Shaping a nanobody against a bacterial SnoaL-like protein

A tryptophan, with its broad double ring, sits in a loop beside a set of strands on the target, a bacterial SnoaL-like domain-containing protein. Those strands mix nonpolar and charged side chains, and a nanobody faces them with its framework and its three binding loops, CDR1, CDR2 and CDR3. Every structure and binding outcome described here is computed rather than measured.

Target sequence: MADTDLESTLPAAVRALLDATNAGDLDGFLGAFTTSGVVDDWGREFRGEDIRRWSDAEFLGKNVTLEVTAVHRDGDVTIVLATVGGDGFNGPSTFGFAVEEGRISSMTIRA

Starting nanobody: QVQLQESGGGLVQPGGSLRLSCAASGRIFSSYIASWFRQAPGKEREFVAVAFSDISIAFYADSVQGRFTVSRDDAKNTVYLQMNSLKPEDTAVYYCAITGVDGGRRLEMYWGQGTQVTVSS

Folding the sequences together gives this model.
């Protein structure tokens, strides 16, 4: 469950990405990234069309849901602790988001 | 750069307790997420526990919920894992990890080298 106050502290781009994820909206998820944006999944980096393939295999393709439980801003990086649900991994994960010009330049997934 | 060293592992009987320590040195984040993982022989590393900067926000794997507690002592730059009611299936190498922003624009994660916990009679 996302706390309304917690989500209101998110940069607009981060909120848009989380909402797209929870709605299963692949186009919205992909559109949240800058042209050179990267997903860093435990050290595995995905860019461009590789983000789509990764998401289809491991993220939106697993019907991932994210319940935000904590938000922290450290400089230009927004750190989100969320409970991950869906058809794959279930449990807590830490997400780091950097935003450039209103879009996600990096999304880093850790524990 | 952050260096992590786990300690406190050892051999303990079922039902016993251990407290693992994870001492951090080098450049220490003012705000960080502390995690514990474990790896049994022949198995993939698995999540045990995570706590955000505010320790009141913590999550545990179902297999350890109610038995393990994460805590921290910021004066000592040390994170702890209190393990109670230990079972043979808790046998593993335990790793701590610190996650935060290390001066860049990306989340970084640093690992310790591990400490062995063996639960056996």
């Amino acid at each position: 469950m996302a706390d309304t106050d917690l989500e209101s502290t998110l940069p607009a781009a981060v909120r848009a990405l989380l909402d797209a994820t929870n709605a299963g909206d692949l186009d919205g998820f992909l559109g949240a990234f800058t042209t050179s944006g990267v997903v860093d999944d435990w050290g595995r980096e995905f860019r461009g069309e590789d983000i789509r393939r990764w998401s289809d295999a491991e993220f939106l393709g697993k019907n991932v849901t994210l319940e935000v439980t904590a938000v922290h801003r450290d400089g230009d990086v927004t750190i989100v602790l969320a409970t991950v649900g869906g058809d794959g991994f279930n449990g807590p994960s830490t997400f780091g988001f950097a935003v450039e010009e209103g879009r996600i330049s990096s999304m880093t997934i850790r524990a | 750069q952050v260096q992590l060293q786990e300690s406190g592992g050892g051999l303990v009987q079922p039902g016993g307790s251990l407290r693992l320590s994870c001492a951090a040195s080098g450049r220490i984040f003012s705000s960080y997420i502390a995690s514990w993982f474990r790896q049994a022989p022949g198995k993939e590393r698995e999540f045990v526990a995570v706590a955000f900067s505010d320790i009141s926000i913590a999550f545990y794997a179902d297999s350890v919920q109610g038995r393990f507690t994460v805590s921290r002592d910021d004066a000592k730059n040390t994170v702890y894992l209190q393990m109670n009611s230990l079972k043979p299936e808790d046998t593993a190498v335990y790793y701590c990890a610190i996650t935060g922003v290390d001066g860049g624009r990306r989340l970084e994660m640093y690992w310790g080298q591990g400490t062995q916990v063996t639960v056996s009679s």

Residues are numbered sequentially along each chain, not by an antibody scheme. Edits are always to the nanobody, and each variant is built on and compared with the current lead, at first the starting design.

What does Ser31 to Glu do in CDR1? Predicted binding stays about the same. Serine hydrogen-bonds to the target's His72 and rests against it, while glutamate keeps only the packing. That hydrogen bond seems dispensable, and the edit is not kept.

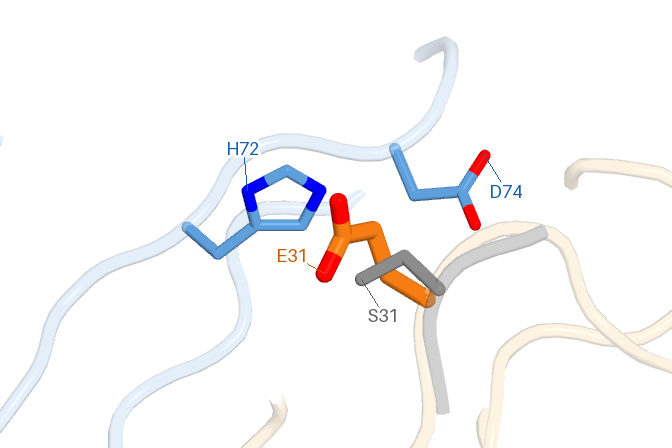
Ser31 to Glu near the target's His72 and Asp74, with the old side chain gray, the new one orange and target residues blue. Here and below, any dashes link polar atoms that lie close in one sampled model; a bond that most other predictions lack is treated as absent in the text.

How does Ser35 to Glu fare, at the end of CDR1? It is predicted to diminish binding sharply. Serine only grazes the target's Ala111, and the variant has no reliable placement on the target. A longer, charged side chain may not fit there, so serine stays.

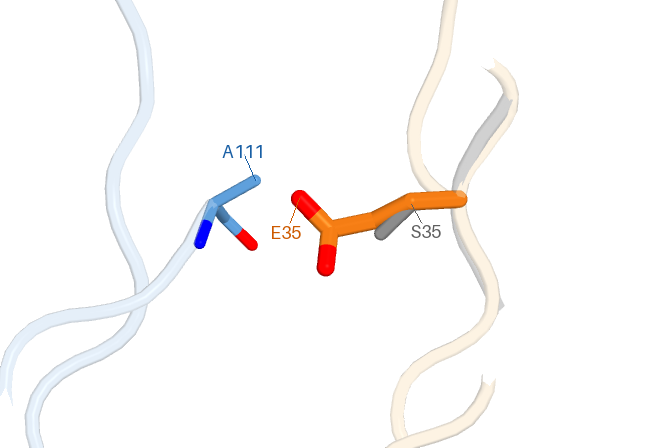
Ser35 to Glu near the target's Ala111, with the variant laid onto the earlier pose.

What about Ile57 to Thr in CDR2 with Met109 to Gln in CDR3? The pair comes out ahead in the prediction and becomes the current lead. Position 57 has only glancing contact either way. Methionine lay against the target's Trp42 and Arg110, whereas glutamine lies against Arg110 and Ala111 and hydrogen-bonds to the Ala111 backbone. The nanobody's Trp111 also gains contact with Ala111, though its Ser31 loses packing on the target's His72 and its Arg105 loses a salt bridge to Glu100. The new hydrogen bond may explain the gain, but neither edit is tested alone.

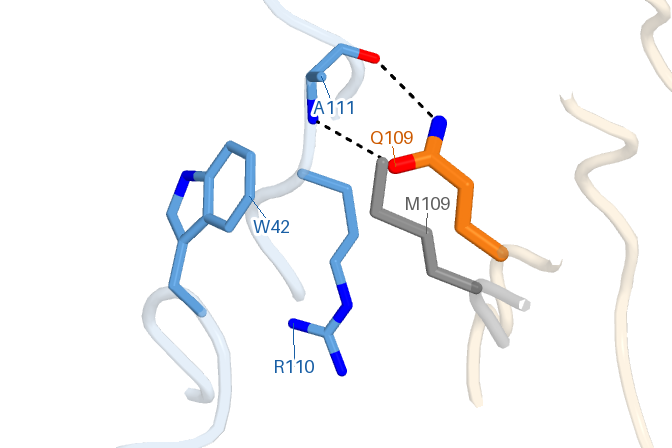
Met109 to Gln beside the target's Trp42, Arg110 and Ala111.

Where do Phe52 to Arg in CDR2 and Arg105 to Tyr in CDR3 take the design? They are predicted to diminish binding and are dropped. Phenylalanine covered the target's Ala70, Val71 and His72; arginine touches His72 and hydrogen-bonds to the Val71 backbone. Tyr105 rests on the target's Ala98, giving up a salt bridge to Asp76 and a hydrogen bond to the Val99 backbone. Lost nonpolar cover or lost charge pairing could be responsible.

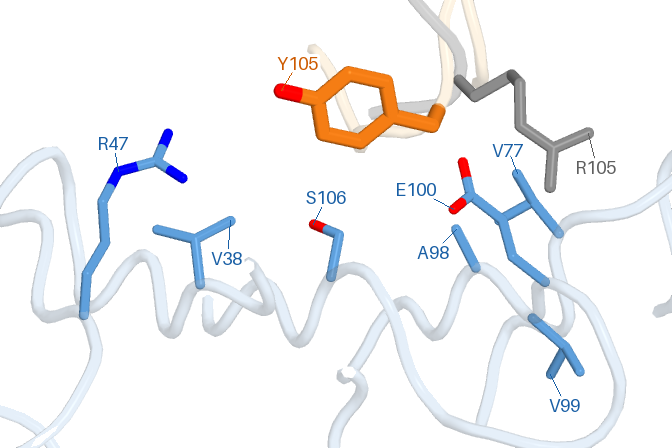
Arg105 to Tyr among target residues including Val77, Ala98, Val99 and Glu100.

What follows from Phe59 to Val in CDR2 with Arg106 to Val in CDR3? This variant falls far behind in the prediction and is discarded. Position 59 keeps the target's Ala70 but loses Thr69 and Leu81. Position 106 trades salt bridges to the target's Asp40 and Glu45 for packing on Thr108. The whole nanobody shifts, and its Leu107 leaves the target's Ile79, so the cost cannot be pinned on one contact.

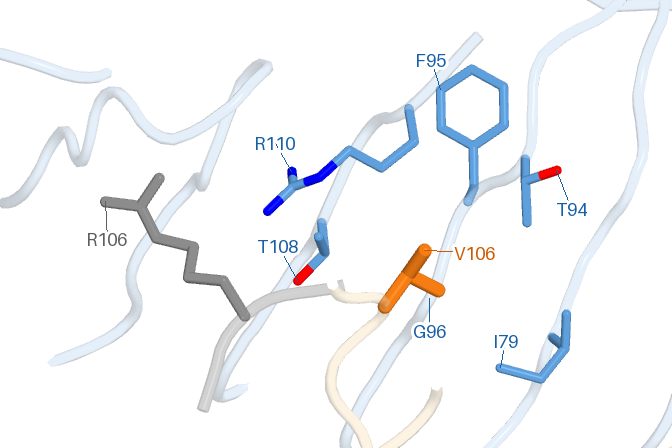
Arg106 to Val near target residues including Thr94, Thr108 and Arg110, with the old binder laid onto the new pose.

How about Ser53 to Asn in CDR2 with Thr99 to Glu in CDR3? Together they are predicted to diminish binding greatly, and neither is kept. The original residues merely brush the target's His72 and Thr94, respectively, and the variant yields no trustworthy pose. Enclosing a charge at position 99 could be costly, though the asparagine may also contribute.

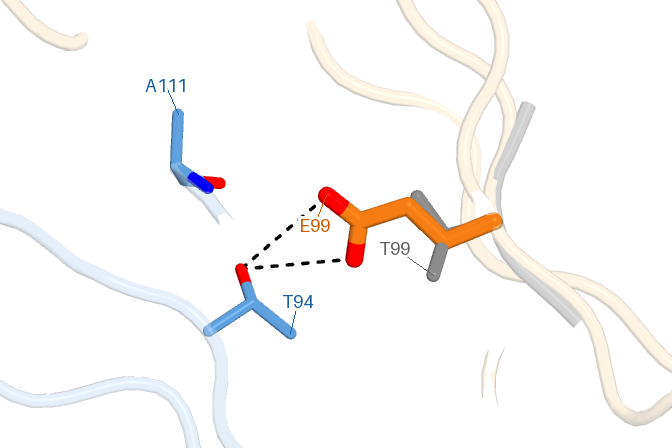
Thr99 to Glu near the target's Thr94 and Ala111.

What comes of Ile55 to Val in CDR2 with Asp102 to Leu in CDR3? The prediction is essentially level, and the current lead stands. Neither position holds a steady contact before or after. The nanobody's Phe59 slips off the target's Thr69 at no evident cost.

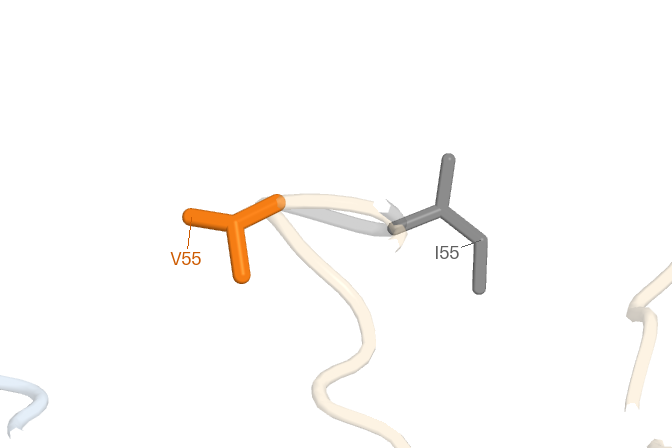
Ile55 to Val, with no target residue close enough to be drawn.

What happens with Phe59 to His, Arg106 to Pro and Leu107 to Ile, the latter two in CDR3? The trio comes out far behind in the prediction and is set aside. The current lead's Leu107 nestles among the target's Ile79, Thr94, Phe95, Gly96 and Thr108, but the variant cannot be placed with confidence. Proline restricts the backbone and isoleucine branches close to it, so the loop may be distorted. Histidine also brings polarity next to the target's Leu81.

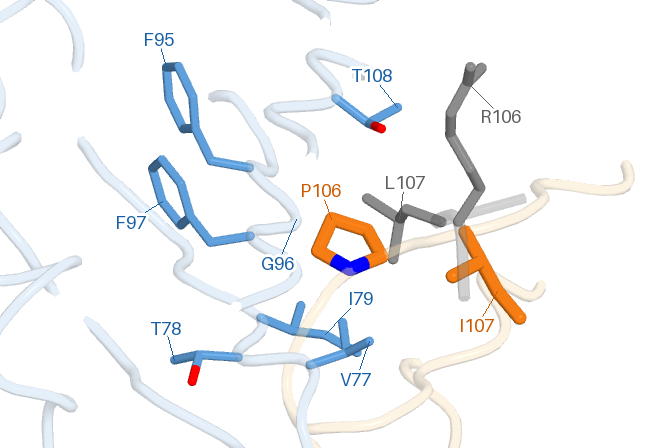
Arg106 to Pro and Leu107 to Ile near target residues including Ile79, Gly96 and Thr108, with the variant laid onto the earlier pose.

How does CDR3 respond to Val101 to Ala, Leu107 to Phe and Gln109 to Arg? Predicted binding is greatly diminished, and the edits are dropped. The nanobody adopts a different pose. Position 101 leaves the target's Val77, Phe107 moves over to Ala70, Val71, His72 and Leu81 while still touching Ile79, and Arg109 pairs with Asp74. The ring may be too large for the leucine's site, and arginine may be repelled by the target's Arg110.

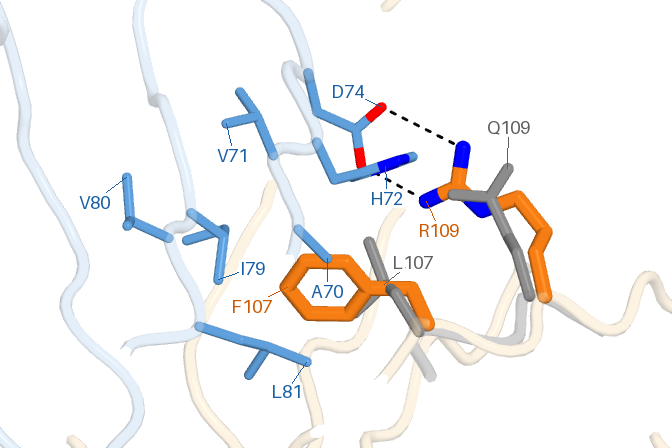
Leu107 to Phe and Gln109 to Arg near target residues including His72, Asp74 and Ile79, with the old binder laid onto the new pose.

What does Arg106 to His do on its own? It leaves predicted binding about where it was, so arginine remains. Histidine makes no steady contact, losing the salt bridges to the target's Asp40 and Glu45 but also escaping the like charge of Arg47. These effects may cancel, and the earlier setbacks involving position 106 probably need another explanation than lost salt bridges alone.

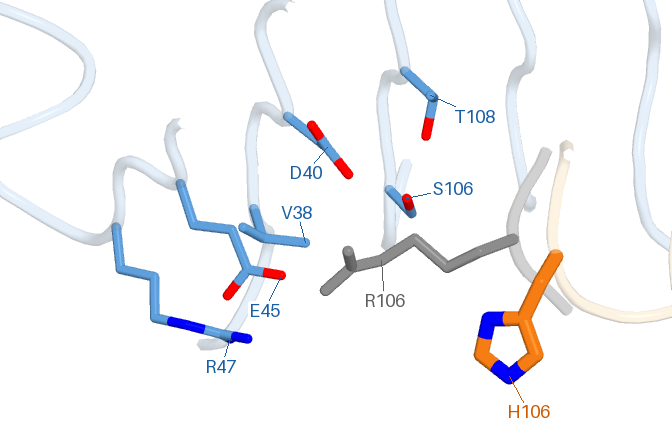
Arg106 to His near target residues including Asp40, Glu45 and Arg47.

What of Ile28 to Leu in CDR1 with Phe59 to Leu in CDR2? They are predicted to boost binding, and both carry forward. Position 28 has no steady contact in either form. Leu59 keeps the target's Thr69 but lets go of Ala70 and Leu81. The contacts do not explain the gain, though they show that a ring at position 59 is not required.

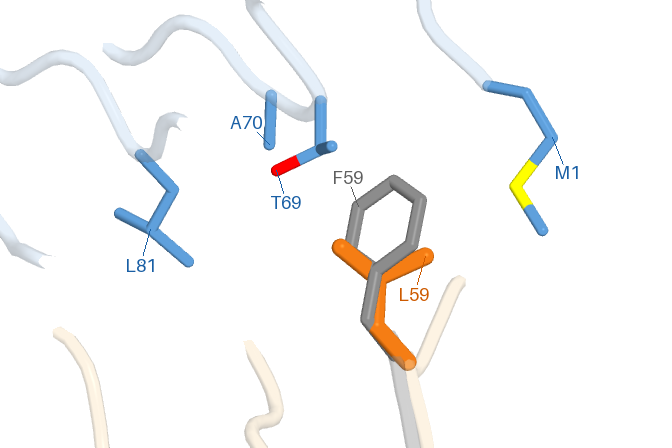
Phe59 to Leu near the target's Met1, Thr69, Ala70 and Leu81.

How does Gly103 to Pro play out in CDR3? It comes out ahead in the prediction and joins the current lead. Neither residue steadily touches the target. However, the nanobody's Arg105 gains packing on the target's Val77 and a salt bridge to Glu100, and the backbone of its Leu107 hydrogen-bonds to Arg110. Proline probably stiffens the loop in a shape that suits this surface.

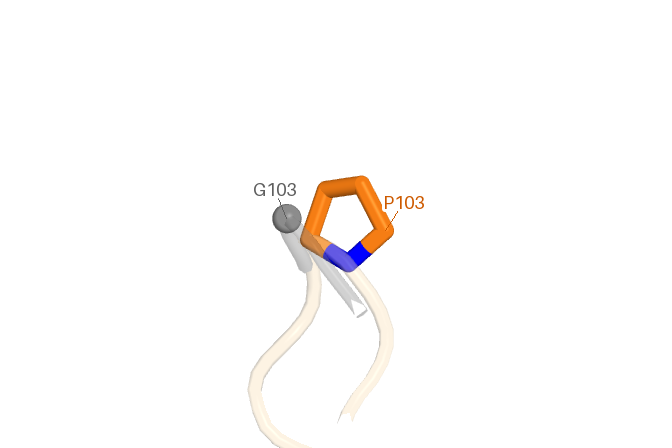
Gly103 to Pro, with no target residue near enough to be shown.

What do Thr99 to Ile, Asp102 to Ala and Gly104 to Thr do in the same loop? The set is predicted to boost binding and becomes the current lead. Ile99 packs against the target's Thr94, where threonine had no steady contact, while positions 102 and 104 still make none. The nanobody's Arg106 gains packing on the target's Asp40, and its Leu107 loses Thr94 and Phe95. A nonpolar side chain may fill position 99 better, but the credit belongs to the set.

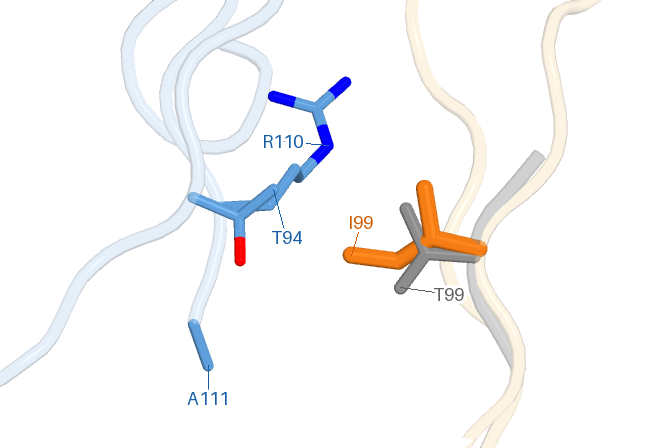
Thr99 to Ile near the target's Thr94, Arg110 and Ala111.

What is the effect of Ile33 to Arg in CDR1 with Ser53 to Arg in CDR2? The variant lands far behind in the prediction and is not kept. Arg33 still meets the target's Ile79, but puts a charge against a nonpolar side chain, a likely cost. Arg53 loses serine's faint touch on the target's His72. The nanobody's Val50 leaves the target's Leu81, and new packing by CDR3 does not compensate.

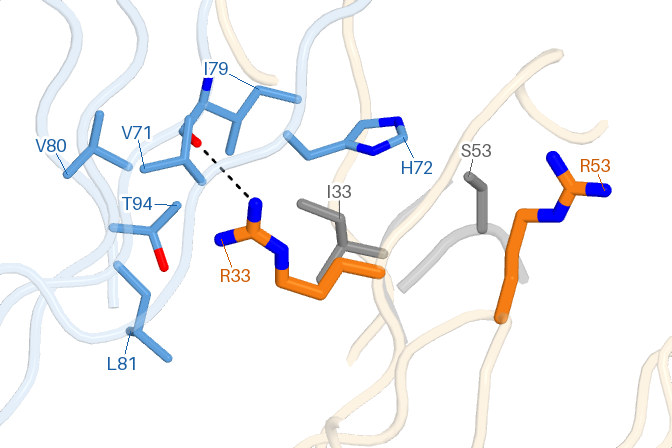
Ile33 to Arg and Ser53 to Arg near target residues including His72, Ile79 and Leu81.

And Ile33 to Val with Phe52 to Tyr? These are predicted to diminish binding, so the current lead holds. Valine still reaches the target's Ile79, and tyrosine keeps Ala70 and His72 but loses Leu81. A smaller side chain and an added hydroxyl may each loosen the nonpolar fit.

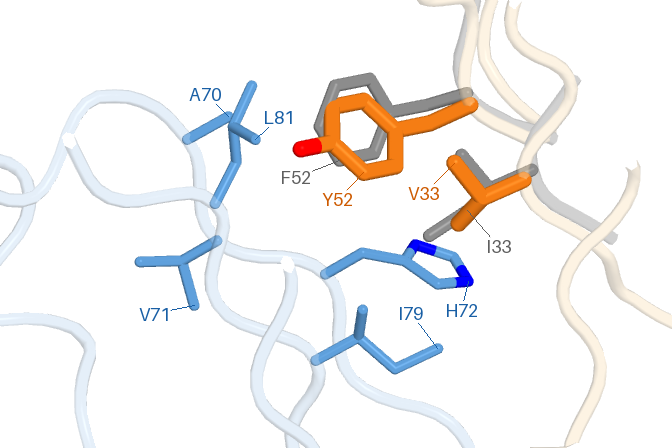
Phe52 to Tyr and Ile33 to Val near target residues including Ala70, His72, Ile79 and Leu81.

What does Arg105 to Lys do in CDR3? The prediction hardly moves, and arginine is retained. Lysine loses the target's Ala98 but preserves packing on Asp76 and Val77 and the salt bridge to Asp76. Either long, positive side chain seems to serve.

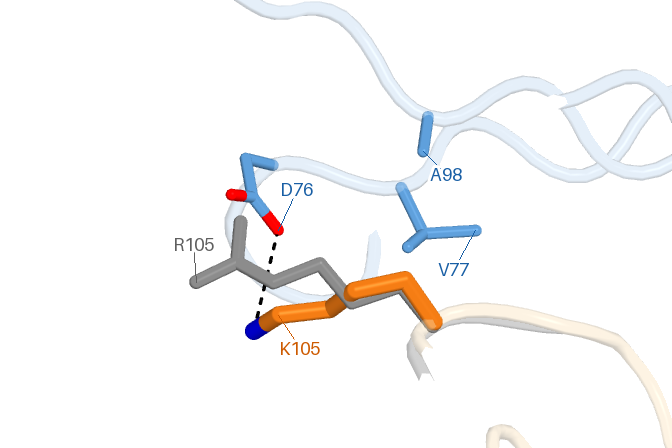
Arg105 to Lys beside the target's Asp76, Val77 and Ala98.

How do Arg106 to Tyr and Gln109 to Asp fare? They come out far behind in the prediction and are dropped. Tyrosine exchanges the salt bridges for packing on the target's Val38 and Ser106 and a hydrogen bond to Arg47. Aspartate forms a salt bridge with the target's Arg110 but loses Ala111 and its backbone hydrogen bond. Since histidine was tolerated at 106, suspicion falls on the aspartate, although tyrosine's bulk could also matter.

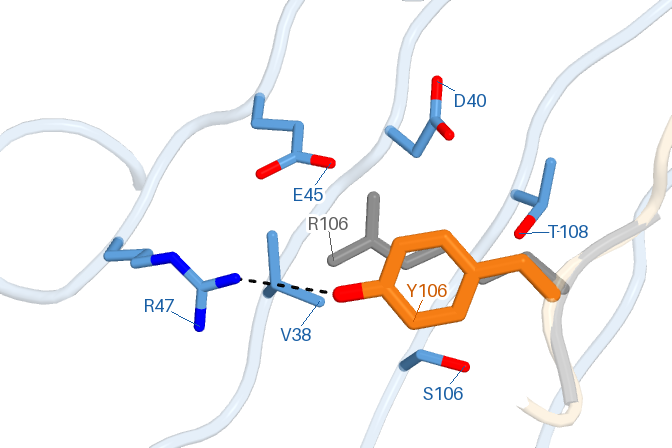
Arg106 to Tyr among target residues including Val38, Arg47 and Ser106.

What about Leu107 to Gln alone? It is predicted to diminish binding severely, and leucine stays. Glutamine still touches the target's Ile79, Gly96 and Thr108 and adds hydrogen bonds to the backbones of Thr94 and Thr108. The nanobody's Arg105 and Arg106 lose packing on the target's Val77 and Asp40, respectively. The new bonds apparently cannot repay the cost of burying a polar amide in place of leucine.

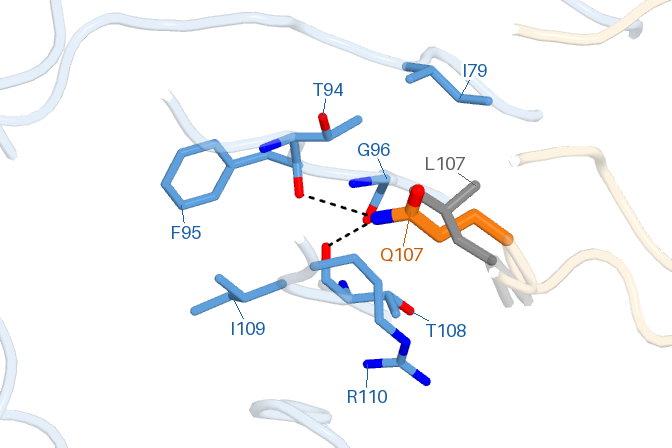
Leu107 to Gln among target residues including Ile79, Thr94, Gly96 and Thr108.

The best design overall carries Ile28 to Leu, Ile57 to Thr, Phe59 to Leu, Thr99 to Ile, Asp102 to Ala, Gly103 to Pro, Gly104 to Thr and Met109 to Gln. It comes out far ahead of the start in the prediction, with a confidently modelled interface.

Its sequence: QVQLQESGGGLVQPGGSLRLSCAASGRLFSSYIASWFRQAPGKEREFVAVAFSDISTALYADSVQGRFTVSRDDAKNTVYLQMNSLKPEDTAVYYCAIIGVAPTRRLEQYWGQGTQVTVSS

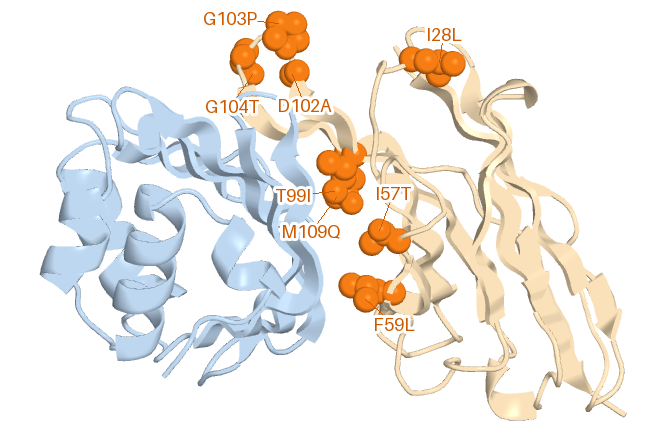
The final complex, with the target pale blue, the binder pale orange and side chains that differ from the start as orange spheres.

For this target, the predictions favor nonpolar cover across the strands. The clearest case is the nanobody's Leu107 on the target's Ile79, Gly96 and Thr108. With less certainty, since their edits came in groups, they favor Ile33 on the target's Ile79, Phe52 on Ala70, His72 and Leu81, Leu59 on Thr69, and Ile99 on Thr94. Around that core, they favor arginine or lysine at 105 for the target's Asp76, glutamine at 109 for the Ala111 backbone, and proline at 103 to shape CDR3. The hydrogen bond from Ser31 and the salt bridges from Arg106 appear optional. The predictions disfavor glutamate at 35, glutamine at 107 and, more tentatively, charges at 33, 52, 99 or 109, even where the edit adds a hydrogen bond or salt bridge.